# Fitting a nanobody to a DUF3368 protein

An arginine stands out on a helix of our target, a DUF3368 domain-containing protein: all three binding loops of the starting nanobody reach it.

Target: MISNTSPLILLSKLGKLAILKDLFNNITISKEVQEEVITPNRADAQTIQEAINQNWIKVKESKTKKDLGLGKGENSVILLAHEKKDTLIIDDAAGVKMARSLGIPILRTTSVFFLALKKNLINKEQTIKLLNKLIEEGYYIAPKHYTRLLDKLREK

Starting nanobody: QVQLQESGGGSVQPGGSLTLSCAASGYDFSELVMGWFRQAPGKENEGVAAISLNGAFTTYADSVKGRFTISRDNAKDTVYLRMNSLKPEDTAIYYCASNIDGYLGFELFDYWGQGTQVTVSS

Predicted complex (target, then binder):
């Protein structure tokens, strides 16, 4: 499992970064993503740095250095995910479109919450609260996608 | 609204082969992760195989790895499951499934076919 910058920052701000450890045991980031998540020197950056120090967030570099026309972090993790044939946690529309065009499996931050619900790491009430907090942090969800997420919660 | 229709189920002797097909409609097939699931009598539904949007990435349950092959034809909006070396334990209702999120794991499939019976007679 490979992650882009914004899923790490969002989960850390929500106090839920450890969900990634519980779901996947470890995750991998690029050096460029590492630089992006630690530069702000805030509480969320410290939580992510601690996860790196504990070796459940691993830092790796892609062998390929192709310019995909994206931000440095996104570009690097798309190449790494393609090279390792692994799933990429990513939210940005341009990055998602690029990963999909390469056939890379993706997971959005909202999908991380539903995966955690399916594995009984969180309950339905907690999932709703996390989705609401994510929207409050300015996370964009397409209306069609948001409706589908609500329907999933109503079914169970 | 994604609609899925399975075909190709039937009865076969142990060691035999079958190929399942699933036709999709009502959505852009190239945007769907496709998968196969099965439910044996008295058992829980389990993931069998899944395939990414362009077919570049696949996953298999350990119990079928090396015997089953998932493939897709995006020109025909169809996903396939080629099943070789069939065993009595492969007897189940097989379901075609899809998700629009792009996740290849078995946990997040949203849309399901009606299922097709595969029976491996002993």
């Amino acid at each position: 499992m490979i992650s882009n910058t914004s899923p790490l920052i969002l989960l850390s701000k929500l106090g839920k970064l450890a969900i990634l450890k519980d779901l996947f045991n470890n995750i991998t980031i690029s050096k460029e993503v590492q630089e992006e998540v630690i530069t702000p020197n805030r509480a969320d950056a410290q939580t992510i740095q601690e996860a790196i120090n504990q070796n459940w967030i691993k830092v790796k570099e892609s062998k390929t250095k192709k310019d995909l026309g994206l931000g440095k972090g996104e570009n690097s993790v798309i190449l790494l995910a393609h090279e390792k044939k692994d799933t990429l946690i990513i939210d940005d529309a341009a990055g998602v479109k690029m990963a999909r065009s390469l056939g890379i499996p993706i997971l959005r931050t909202t999908s991380v919450f539903f995966l955690a619900l399916k594995k009984n790491l969180i309950n339905k009430e907690q999932t709703i609260k996390l989705l609401n907090k994510l929207i409050e942090e300015g996370y964009y969800i397409a209306p069609k996608h948001y409706t589908r997420l609500l329907d999933k919660l109503r079914e169970k | 609204q994604v609609q899925l229709q399975e075909s190709g189920g039937g009865s076969v002797q142990p060691g035999g082969s079958l190929t399942l097909s699933c036709a999709a409609s009502g959505y852009d097939f190239s945007e769907l992760v496709m998968g196969w699931f099965r439910q044996a009598p008295g058992k829980e539904n389990e993931g069998v195989a899944a395939i990414s949007l362009n077919g570049a990435f696949t996953t298999y349950a350990d119990s079928v790895k090396g015997r089953f092959t998932i493939s897709r034809d995006n020109a025909k909006d169809t996903v396939y499951l080629r099943m070789n070396s069939l065993k009595p334990e492969d007897t189940a209702i097989y379901y075609c499934a899809s998700n629009i999120d792009g996740y290849l794991g078995f946990e997040l499939f949203d849309y399901w076919g009606q299922g097709t019976q595969v029976t491996v007679s002993s």

The complexes here are modelled, and every binding outcome is a prediction drawn from them, not a measurement. Numbering runs sequentially along each chain, without an antibody scheme. Each step makes substitutions in the best binder so far, the template, and is compared with it.

## Step 1: N54T+D110E

Q: Could N54T+D110E cost the binder some of its grip?

A: No, the predicted grip tightens. In CDR2, N54 only grazes target S101, L102 and G103, whereas threonine settles against G103. In CDR3, the longer glutamate shifts position 110's salt bridge from target K152 to R148 while still touching K152. Either substitution could be responsible, and both enter the template.

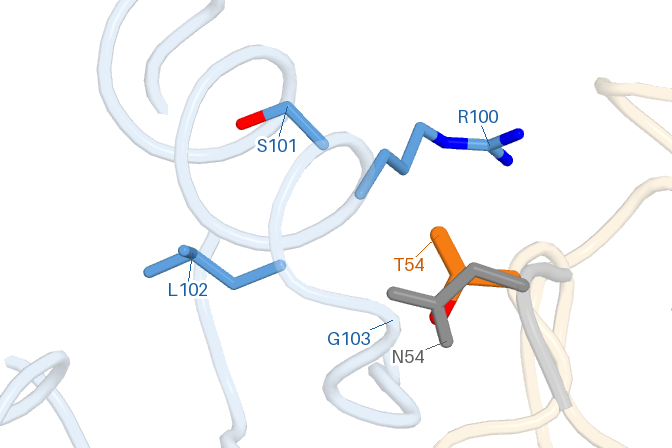
N54T, with the old side chain gray, the new one orange, and target R100, S101, L102 and G103 blue. Dashes in these pictures mark polar contacts in a single prediction; some don't hold up in repeat predictions, and the text doesn't count them.

## Step 2: L104T

Q: What does L104T do to the interaction?

A: It tightens the modelled interaction. Leucine and the smaller, more polar threonine both rest on target P105 from this CDR3 position, so the contacts don't explain the gain. The template takes on L104T.

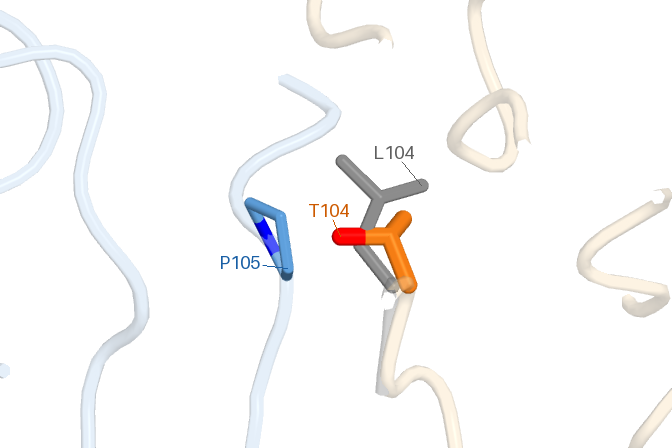
L104T beside target P105.

## Step 3: L53R

Q: Would the L53R variant be a stronger or a weaker candidate?

A: Much weaker, by prediction. In CDR2, L53 lies against target R100, and with arginine there the binder cannot be reliably placed. Repulsion between the positive charges is a plausible cause. L53 stays.

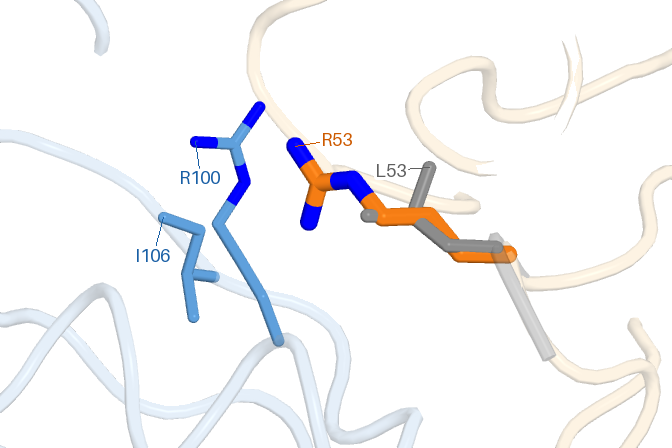
L53R with target R100 and I106.

## Step 4: L53D

Q: After L53D, does the nanobody bind more or less avidly?

A: Far less avidly, the prediction says. Aspartate does form a salt bridge with target R100, while binder E110 gains one with target K152 and binder D101 gains a backbone hydrogen bond to target R108. But binder E31 loses its bridge to R100, and binder S52 its hydrogen bond to the backbone of target G103. Charge pairing seems a poor replacement for nonpolar packing here, and the template is unchanged.

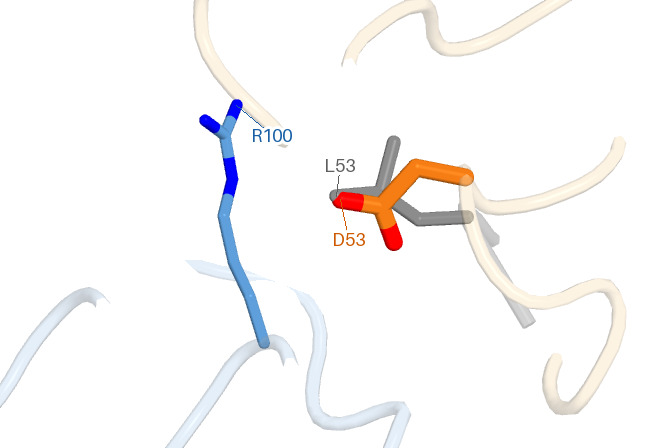
L53D beside target R100.

## Step 5: L108F

Q: Where does L108F belong: stronger binder, weaker binder or no change?

A: Weaker binder, as computed. Leucine in CDR3 contacts target F114 and L115, and phenylalanine adds target L107, S111 and K118. However, binder Y103 loses touch with L115, suggesting that the ring spreads at a neighbour's expense. The template keeps leucine.

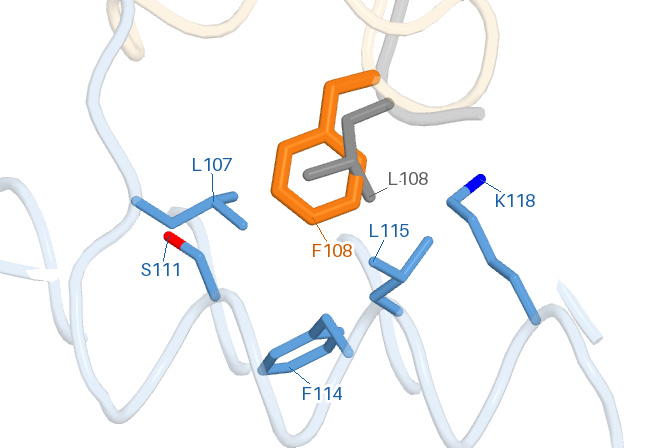
L108F among target L107, S111, F114, L115 and K118.

## Step 6: I100V+Y103I

Q: Could I100V+Y103I loosen the binder's grip?

A: Yes, the predicted grip loosens sharply. In the template's CDR3, I100 leans on target R148, and Y103 covers target T87, L107 and L115. With both side chains smaller, no dependable binding arrangement emerges. Lost packing is a likely reason, though the substitutions' effects cannot be separated. Neither is kept.

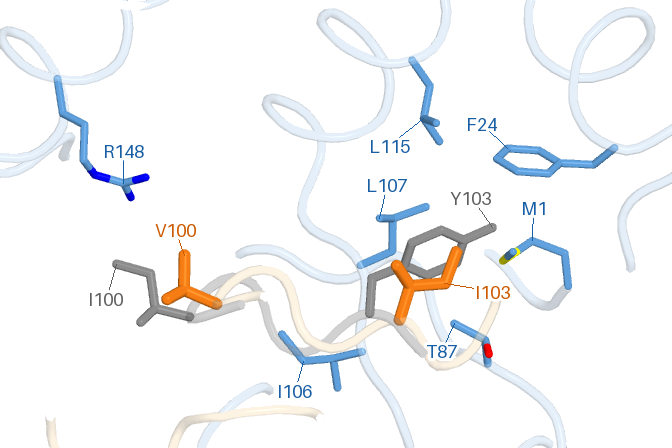
I100V+Y103I with target residues including T87, L107, L115 and R148.

## Step 7: A56M+F57T

Q: What happens to the interaction with A56M+F57T?

A: It is predicted to loosen greatly. In CDR2, A56 skims target L102 and G103, while the F57 ring lies across target K85, G103, I104 and P105. The variant's placement is too uncertain to assign contacts. Methionine's bulk, the missing ring or both could be to blame, and the pair is dropped.

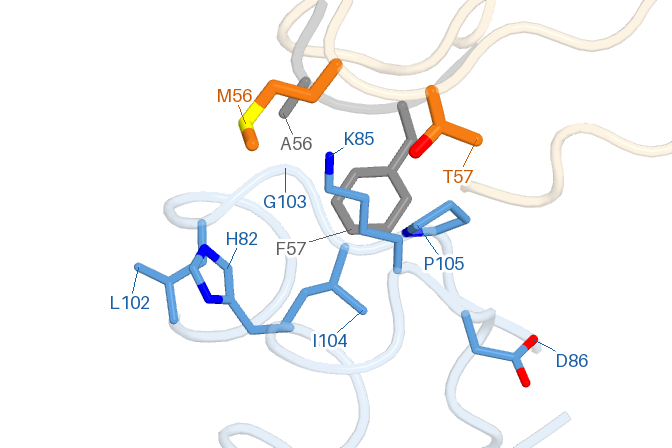
A56M+F57T with target residues including K85, L102, G103, I104 and P105.

## Step 8: F57L+I100V

Q: Does F57L+I100V make a stronger or a weaker candidate?

A: A much weaker one, according to the prediction. Both positions stay hydrophobic, yet the complex becomes uncertain. Perhaps shape matters as well, whether where binder F57 meets the patch around target P105 or where binder I100 meets target R148. This step cannot say which, and neither substitution is carried forward.

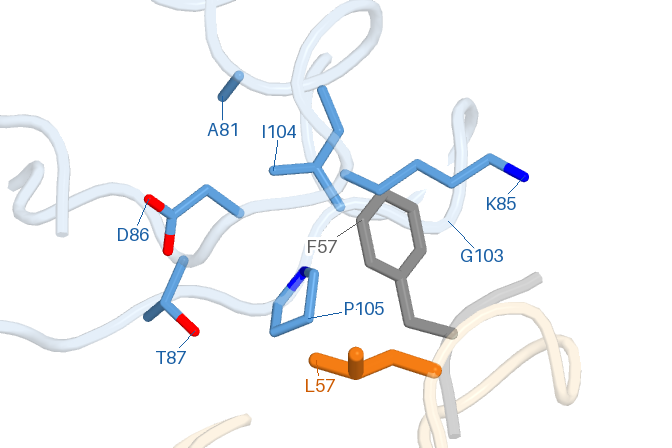
F57L with target residues including K85, G103, I104 and P105.

## Step 9: F57V

Q: With F57V alone, is binding more or less avid?

A: Far less avid, as modelled. Valine still reaches target P105 but gives up K85, G103 and I104. This isolates binder position 57 and suggests that a short, branched side chain cannot span the surface an aromatic ring covers. F57 remains.

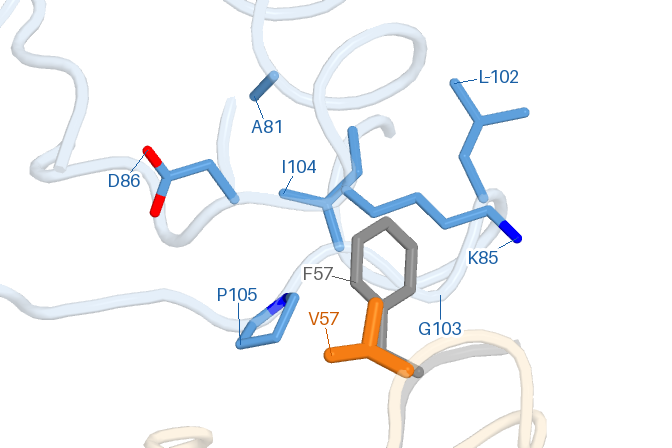
F57V near target K85, G103, I104, P105 and their neighbours.

## Step 10: I100Q

Q: Does I100Q count as stronger, weaker or no change?

A: Weaker, in predicted binding. Isoleucine sits against target R148, whereas glutamine only brushes target R100 and R148. A new salt bridge from binder E110 to target K152 does not make up the difference. Arginine has a nonpolar stem, which may explain why a hydrophobic partner suits it. The template retains I100.

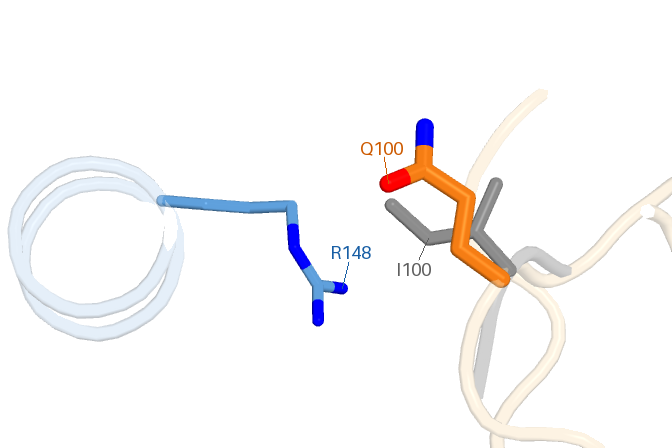
I100Q beside target R148.

## Step 11: G102T

Q: Could G102T cost the binder some grip?

A: Yes, a great deal of its predicted grip. G102 in CDR3 forms a backbone-to-backbone hydrogen bond with target I106, and the threonine variant finds no trustworthy fit. Such a close approach may need glycine's flexibility or its lack of a side chain. Glycine stays.

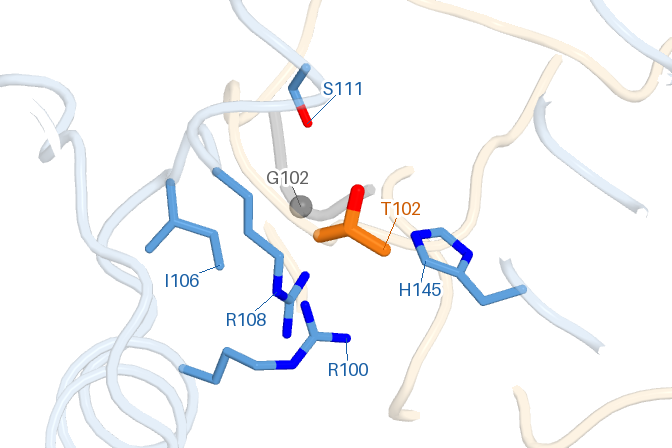
G102T, laid onto the template's pose, with target R100, I106, R108, S111 and H145.

## Step 12: D101L

Q: How does D101L affect the interaction?

A: It greatly loosens the computed interaction. D101 in CDR3 makes salt bridges with target R148 and K152. Leucine has no charge to offer these basic residues, which probably explains the loss, although the variant's own contacts are uncertain. Aspartate is retained.

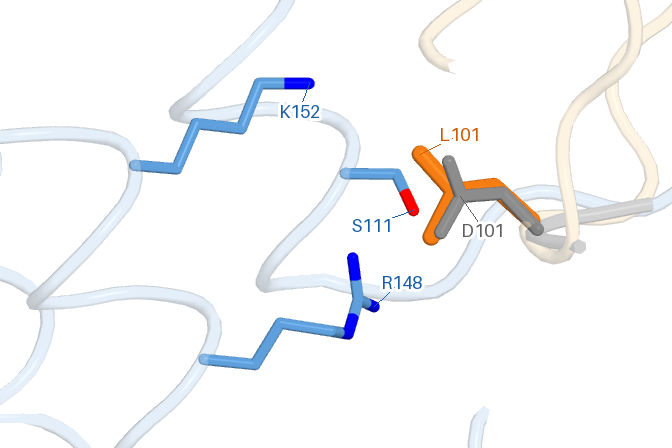
D101L with target S111, R148 and K152.

## Step 13: T54R

Q: Would T54R give a stronger or a weaker candidate?

A: A far weaker one is predicted. Threonine rests against target G103, while arginine instead contacts target S101 and hydrogen-bonds to its backbone. Binder I100 and D101 gain backbone hydrogen bonds to target R100, but binder S52 loses its bond to G103. The long, charged side chain may unseat CDR2. T54 stays.

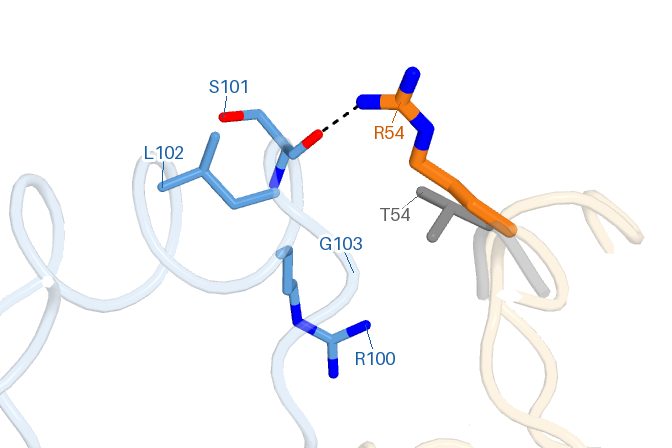
T54R with target R100, S101, L102 and G103.

## Step 14: L53W

Q: After L53W, does the nanobody bind more or less avidly?

A: More avidly, the modelling suggests. Tryptophan keeps leucine's contact with target R100 and extends to target A99 and I106. Binder E31 still touches R100 but no longer forms a salt bridge. Since arginine and aspartate both fare badly, this position appears to reward a broad, uncharged surface. L53W joins the template.

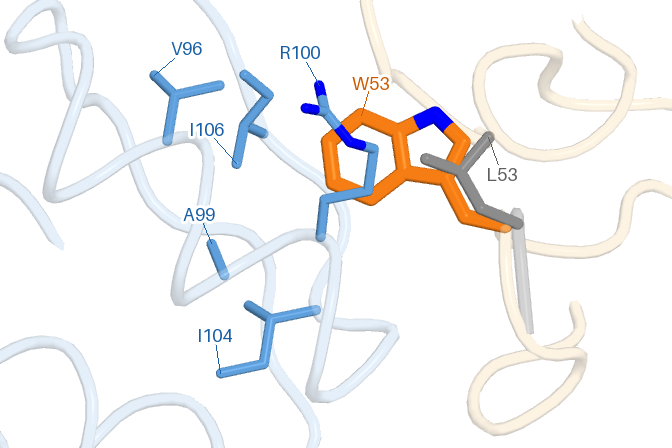
L53W with target V96, A99, R100, I104 and I106.

## Step 15: S30D

Q: Which describes S30D: stronger binder, weaker binder or no change?

A: No notable change in predicted binding. Serine and aspartate at this CDR1 position both make only glancing contact with target R100. Binder E31 regains its salt bridge to R100 without evident benefit, and the template keeps serine.

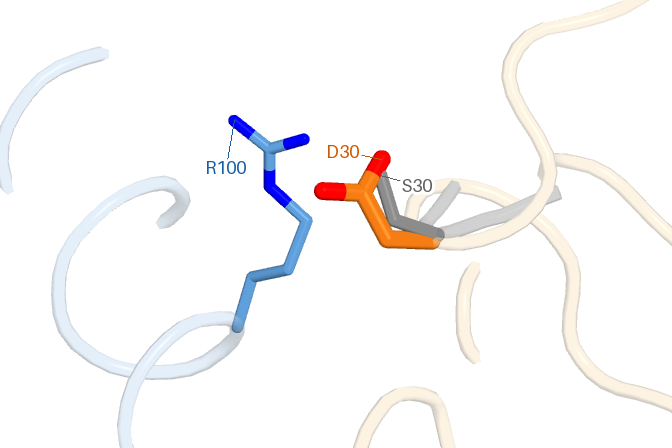
S30D beside target R100.

## The design with L53W+N54T+L104T+D110E

The best design carries these four substitutions. Its predicted binding is far better than the starting nanobody's, and its interface is modelled with confidence.

Final nanobody: QVQLQESGGGSVQPGGSLTLSCAASGYDFSELVMGWFRQAPGKENEGVAAISWTGAFTTYADSVKGRFTISRDNAKDTVYLRMNSLKPEDTAIYYCASNIDGYTGFELFEYWGQGTQVTVSS

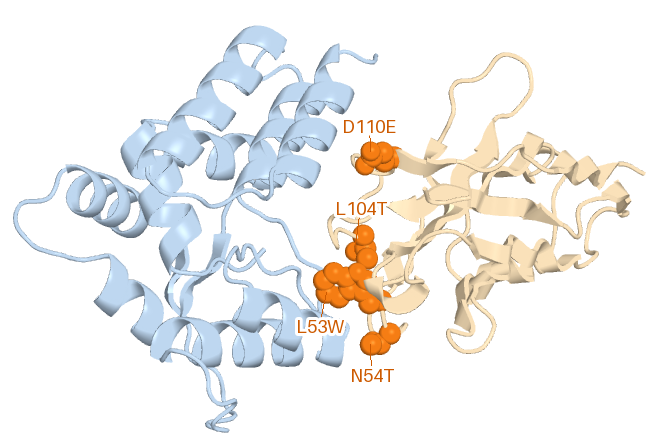
The final complex, with the target pale blue, the binder pale orange and the substituted side chains as orange spheres.

## What this target wants

In CDR2, the predictions favor aromatic side chains: tryptophan at 53 against target A99, R100 and I106, and phenylalanine at 57 against target K85, D86 and P105.

In CDR3, they favor hydrophobic isoleucine at 100 beside target R148, acidic aspartate at 101 facing target R148 and K152, glycine at 102 along the backbone of target I106, and threonine at 104 on target P105. Binder Y103, T54 and E110 also belong to the favored interface, though each is supported only in part, since Y103I, N54T and D110E never appear alone.

The predictions argue against a charge at binder position 53, arginine at 54, a small side chain at 57, glutamine at 100, phenylalanine at 108, and giving up D101 or G102. Added contacts alone are a poor guide, because several variants gain them, disturb existing ones and are predicted to bind less well.